Designing a minibinder for a bacterial acetyltransferase

The target is a bacterial acetyltransferase: MTSVEPDARPSSESHAIDVEPVRTPEELELVYEIRREVFDQEQHLTTWVRDFPEDEHSLNVLAWMDGQAVGTGRVSLWGDEAQIAWVAVRKPYRGQGVGRAVMHYLIRWAREHGARIVTLNAQTHALGFYQKLGFRPIGRPFYMAHIEHQLMELELRPREAEGGVA

The starting binder is: QFLAFSEEARERRRVFKEMYEEYKRPPGSEEEREEARRYRRRLDRRYERFSEYYRKYLERYREERSR

Co-folded model of the target and the binder:
């Protein structure tokens, strides 16, 4: 389940956006805070997913601007498929490239961990954002939690000489 | 608890179910039906990989807890 701001070029003289892995329970609380603001308030549903910093299956990140946590996202591994979900940017910080920075970090993490594809279930109002990042829609839209979604896929470049190892 | 991974797996199953339901309604043309069958086969492969990974994760988790 994913909700993001449209991509916008940075228009501020303020600093770059720092995206970092969540490593402490306190940082994880910030992730949940942002999820609640974005998903619970606007979409009437949030799924709390408890992660520990040592979970090798998945990664949560926080995006920081000027010392404040302003965005988050999650990626998880399912074999050679990485799934991105719960991408959110706090409303006052939208339109400044935060969502794009989060996505770039998560996609890089997926590539580094051997994923051959990245998938996500985009809310259909955000399709353009993911398409600009190279994702393509797969199949037909479907409803989930009363909101229309579209499966989207990004094929990563494999380390080559692909022999089709299993 | 181990519930975060299990809750995520349940959500993925629900999403797969919704995608399969959408493909139970045949499209109009034969070309569209053929495309749907190809996509359905991709869904099947993804579901199988997801199921295998989930099962292995649960087995490892249970072994660690019983020690």

All structures here are computed, and every change in binding is a prediction rather than a measurement.

1. What does the substitution A9L do to the starting binder? Computed binding goes down. A9, in the binder's first helix, only grazes the target's W78, and with leucine there the model cannot place the binder reliably. The larger side chain may crowd the tryptophan. The starting design remains the current lead.

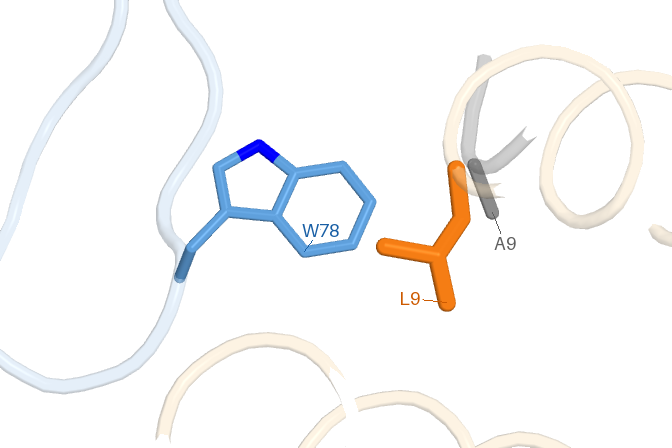
A9L beside target W78, with the mutant laid onto the earlier pose; the old side chain is gray, the new one orange and the target's residues blue. Here and below, any dashes link polar atoms that lie close in one sampled model; the description keeps to bonds found in a majority of the models.

2. How does the binder fare with A9M, Y23E and R42K together? Predicted binding falls sharply, and no dependable pose emerges. Binder residues Y23 and R42 have no stable contact with the target in the current lead. That makes the long methionine beside target W78 a suspect, although this mutant cannot separate the three effects.

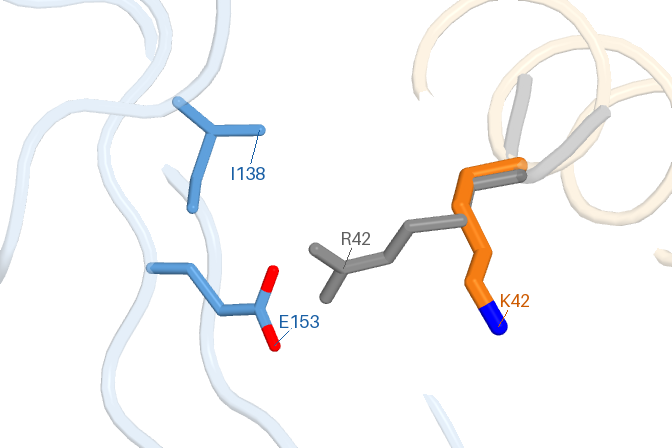
R42K with target I138 and E153, the mutant overlaid on the earlier pose.

3. What follows from F50G in the binder's second helix? This substitution is expected to reduce affinity greatly. F50 rests against target W78, and the mutant has no well-defined placement. Glycine removes the aromatic surface and also tends to destabilize helices, so both packing and fold may suffer.

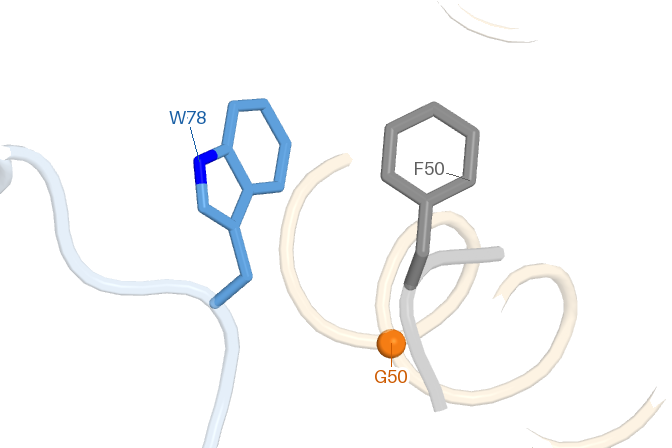
F50G next to target W78, with the mutant set onto the earlier pose.

4. What about A9S? Computed binding drops, and the binder's position becomes uncertain. Serine is only a little larger than alanine, but it brings a polar hydroxyl to the edge of target W78 and is less suited to a helix. Taken with the leucine result, this suggests that the site prefers a side chain that is both small and nonpolar.

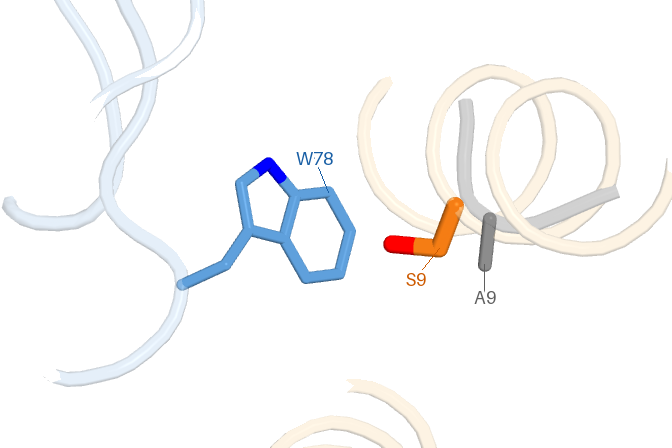
A9S and target W78, shown with the mutant in the earlier pose.

5. What is the effect of combining A4I, Y53I and R60K? The mutant is expected to have lower affinity, and it finds no reliable pose. In the current lead, binder A4 touches target V49, while binder Y53 lies against target H57, L77 and W78. Isoleucine may be a poor substitute for that broad ring, but the loss cannot be assigned to one substitution. Binder R60 has no persistent contact to lose.

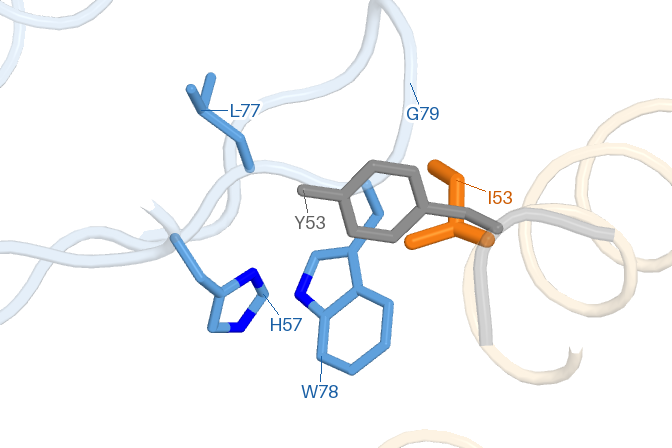
Y53I among target H57, L77, W78 and G79, the mutant laid onto the earlier pose.

6. How do A9M, R25L and F50L act together? Computed binding goes down, with no trustworthy placement. Binder positions 9 and 50 both meet target W78, so the mutant adds bulk at one spot beside the tryptophan and removes a ring at another. Either could matter. R25, in the binder's connecting loop, has no regular partner on the target.

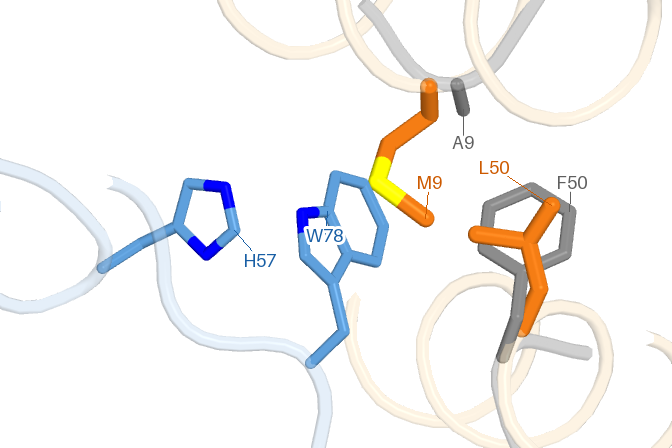
A9M and F50L near target H57 and W78, with the mutant superimposed on the earlier pose.

7. Does R60Y, late in the second helix, change anything? It is expected to reduce affinity. Binder R60 makes no lasting contact in the current lead, yet the tyrosine mutant cannot be positioned with confidence. The contacts do not explain this result.

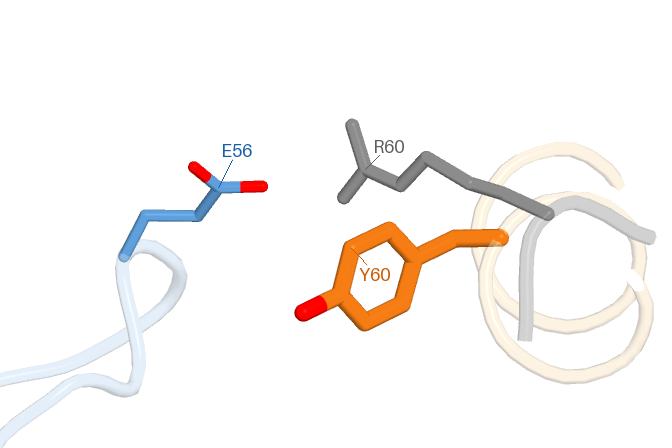
R60Y and target E56, with the mutant placed in the earlier pose.

8. What happens with R12L, E18R and R25E? Computed binding drops steeply, and the pose is left unresolved. Binder R12 lies against target W78 and Q83, forms a salt bridge with target E81 and hydrogen-bonds to Q83. Leucine can make neither polar interaction, which is a plausible cause. However, the charge reversals at binder E18, which just brushes target F142, and at R25 may contribute.

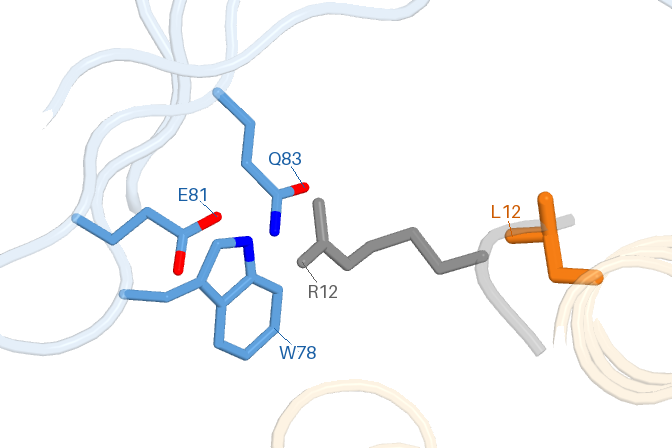
R12L with target W78, E81 and Q83.

9. What comes of Y39F in the second helix? Computed binding goes up by a large margin. Binder Y39 hardly reaches target I138, whereas F39 sits against both I138 and G139. Removing the hydroxyl probably lets the ring settle onto this nonpolar stretch of loop. The pose shifts as well: binder Y23 now meets target R140 and binder R42 meets I138, although binder R25 comes near the similarly charged R140. Binder A4 leaves target V49, and binder R46 loses its salt bridge to target E153. This mutant becomes the current lead, and Y39F is carried forward.

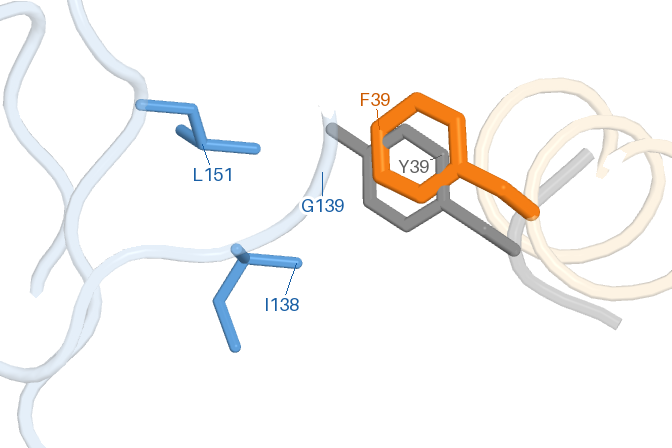
Y39F beside target I138, G139 and L151.

10. How does the current lead respond to R12Y? A large loss of affinity is predicted. The binder adopts a different pose, with Y12 against target M144 and without the arginine's contacts to target W78, E81 and Q83. Like leucine, tyrosine lacks the positive charge that pairs with E81. This single substitution suggests that R12 helps fix the binder's orientation.

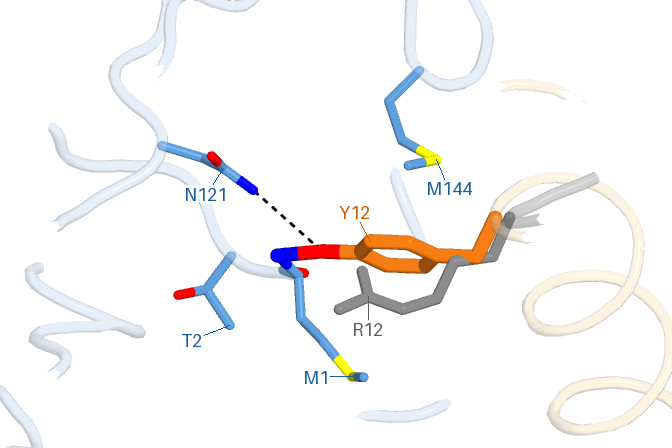
R12Y with target M1, T2, N121 and M144, the old binder laid onto the new pose.

11. What do A4T, E8D and Y57E do as a group? They send computed binding far down and leave no convincing pose. In the current lead, binder E8 hydrogen-bonds to target H57 and S76, pairs with target R74 and lies along target W78. Aspartate keeps the charge but may be too short to fill that space. Binder A4 against target R50 and binder Y57 against target H57 are also replaced, so the cause stays open.

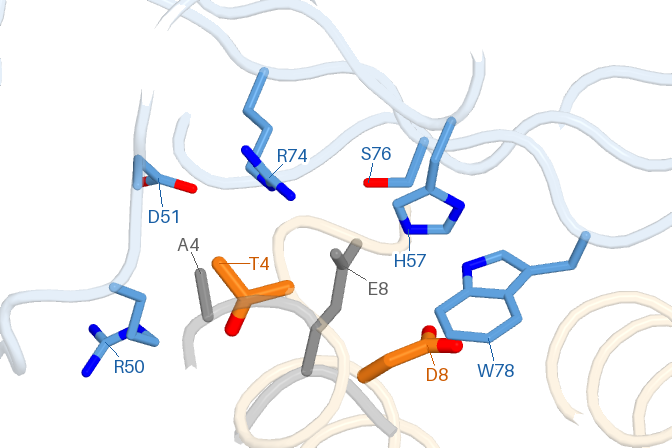
E8D and A4T with target R50, D51, H57, R74, S76 and W78, the mutant overlaid on the earlier pose.

12. What does A9L do now that F39 is present? It is expected to reduce affinity severely. Binder A9 still only skims target W78, and leucine again leaves the placement in doubt. A light contact evidently need not mean that there is room for a bigger side chain.

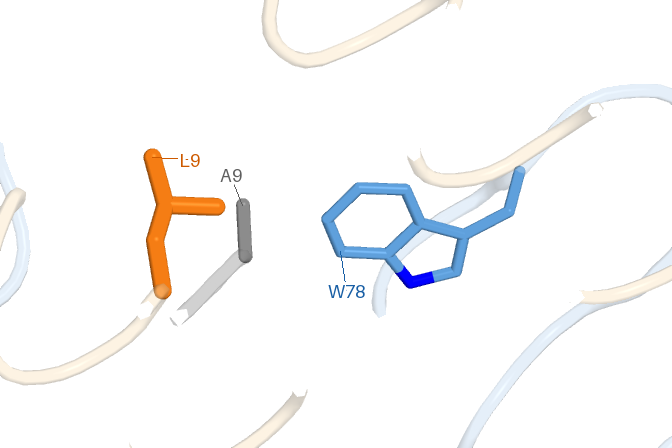
A9L next to target W78.

13. What is the result of A4N alone? Computed binding declines. Binder A4 touches target R50, while the asparagine lies against target D51 and F52 instead. It gains no hydrogen bond there, so its polar amide may be poorly compensated, though the contacts alone do not settle the reason.

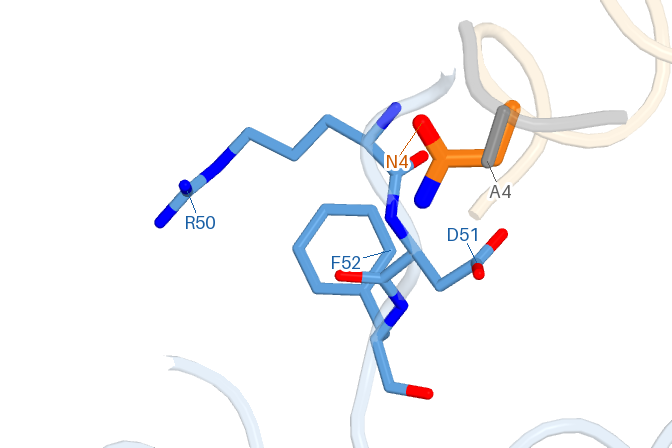
A4N beside target R50, D51 and F52.

14. How does a mutant carrying E8Q, F39H and R46K compare? Its predicted affinity is much lower, and its pose is unreliable. Glutamine at binder position 8 cannot form the salt bridge to target R74, and histidine puts a polar ring where F39 meets target I138 and G139. Lysine keeps the charge of binder R46, which now pairs with target E81 and leans on target L151, but has less reach. Any of these could be responsible.

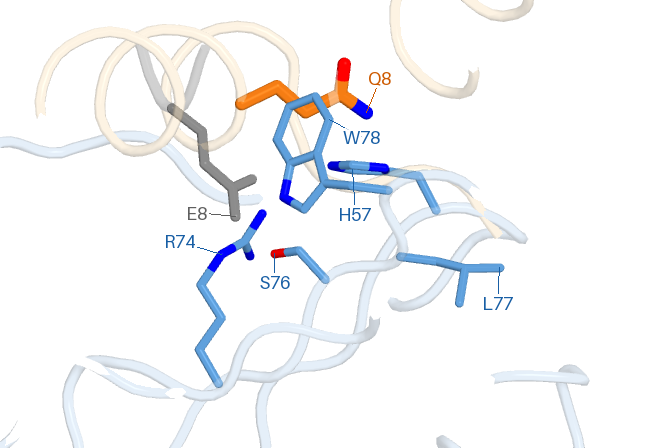
E8Q among target H57, R74, S76, L77 and W78, with the mutant set onto the earlier pose.

15. What about Q1H, A4Y and F5H at the binder's N-terminal end? Computed binding falls a long way, and the model settles on no clear arrangement. Binder Q1 touches target F52 and hydrogen-bonds to target D55, A4 meets target R50, and F5 lies against target H57 and W78. A bulky ring at position 4 or a more polar one at position 5 could disturb this packing, but their effects are not separated.

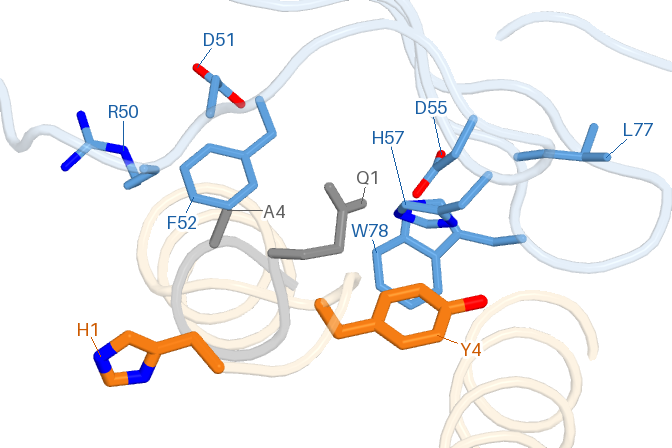
A4Y and Q1H with target R50, D51, F52, D55, H57, L77 and W78, the mutant laid onto the earlier pose.

16. Where do E8A, F39M and R49M take the design? Together they are expected to reduce affinity greatly, and no firm pose results. Alanine gives up the polar contacts of binder E8 with little bulk left to cover target W78, and flexible methionine replaces the flat ring against target I138 and G139. Removing the charge of binder R49 near target R116 should ease a repulsion, but any benefit is hidden in the combined result.

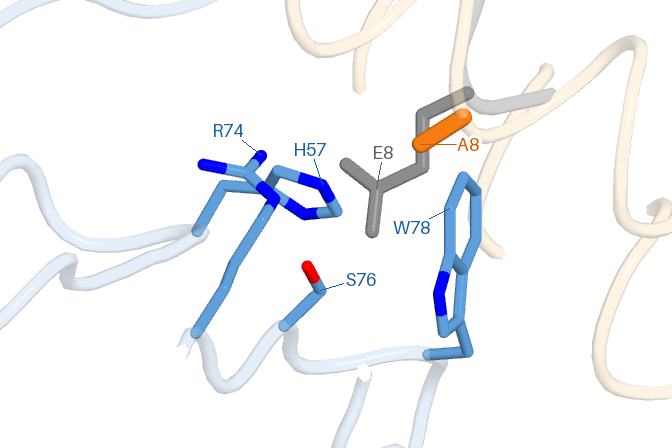
E8A with target H57, R74, S76 and W78, the mutant superimposed on the earlier pose.

17. What is the effect of E8L, E22A and R42Y? This combination is expected to enhance affinity. Binder L8 gives up the glutamate's salt bridge and hydrogen bonds and nestles against target R74, S76 and W78. A charge is therefore not essential here, and leucine may supply nonpolar bulk that aspartate, glutamine and alanine do not. Binder A22 loses a backbone hydrogen bond to target R140 but stays against target F142. Binder Y42 keeps the contact with target I138, adds target L151, and trades the salt bridge to target E153 for a hydrogen bond.

Elsewhere, binder L3, A4 and E7 gather around target F52, and binder R25 is no longer close to the positive target R140. Binder V15 and M19 lose their contacts with target F142 and L151, respectively. No one substitution can take the credit, and all three are carried forward in the new current lead.

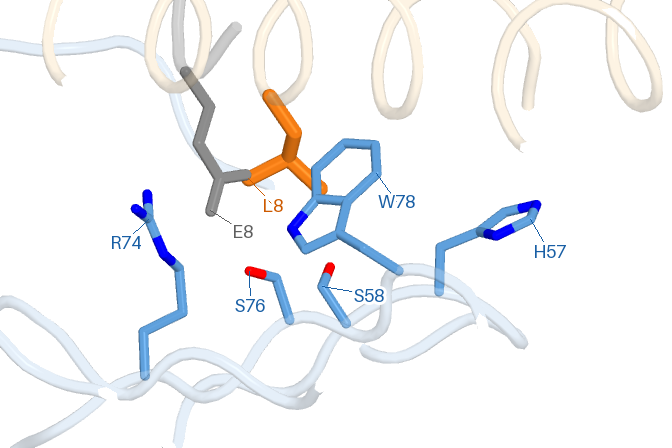
E8L among target H57, S58, R74, S76 and W78.

18. What happens with Q1S, R12Y and M19K? Computed binding goes down heavily, and the binder has no reliable placement. Binder Q1 now only brushes target D55, but R12 still engages target W78, E81 and Q83, and R12Y was already costly by itself. Lysine also brings a charge to where binder M19 rests on target F142, which may add to the loss.

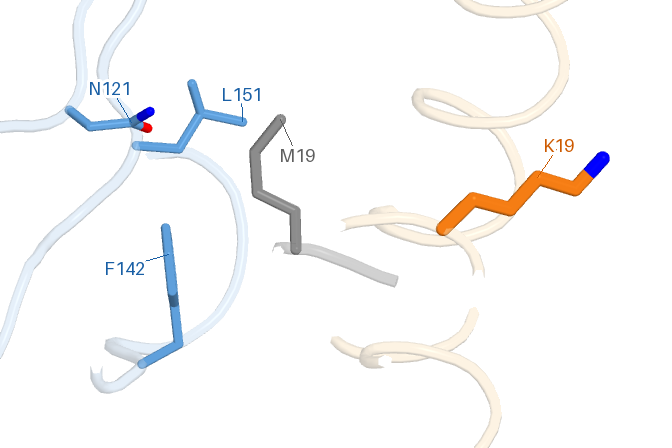
M19K near target N121, F142 and L151, with the mutant placed in the earlier pose.

The best design overall is mutant 17, which carries E8L, E22A, Y39F and R42Y. It has a confidently modelled interface and much stronger predicted binding than the start. Its sequence is: QFLAFSELARERRRVFKEMYEAYKRPPGSEEEREEARRFRRYLDRRYERFSEYYRKYLERYREERSR

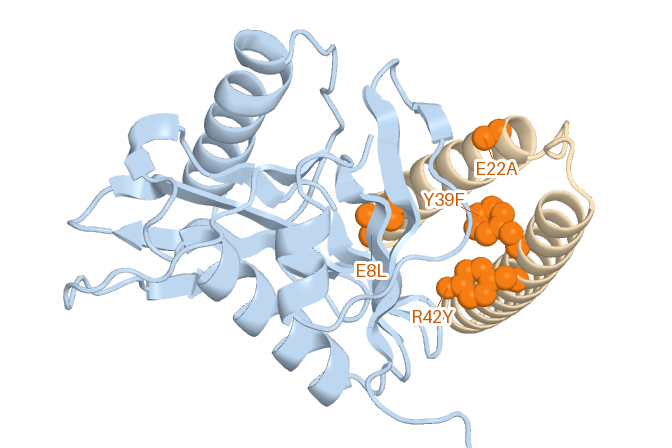
The final complex, with the target pale blue, the binder pale orange and the side chains that differ from the start as orange spheres.

The predictions favor a binder that surrounds target W78, with aromatic rings at binder positions 5, 50 and 53, leucine at 8 and a small alanine at 9. They favor arginine at binder position 12, where it covers W78 while bonding to target E81 and Q83. Around this core, binder E11 pairs with target R74, R46 with target E81 and R60 with target E56, and binder L3, A4 and E7 meet target F52.

At the second patch, formed by target I138, G139 and L151, the predictions favor phenylalanine at binder position 39, the only gain traced to a single substitution. Tyrosine at 42 fits alongside it and reaches target E153, while nonpolar binder M19 and A22 cover target F142. The clearest things to avoid are a larger or polar residue at binder position 9, loss of the arginine at 12 and glycine at 50. Asparagine at 4 and tyrosine at 60 also lower computed binding.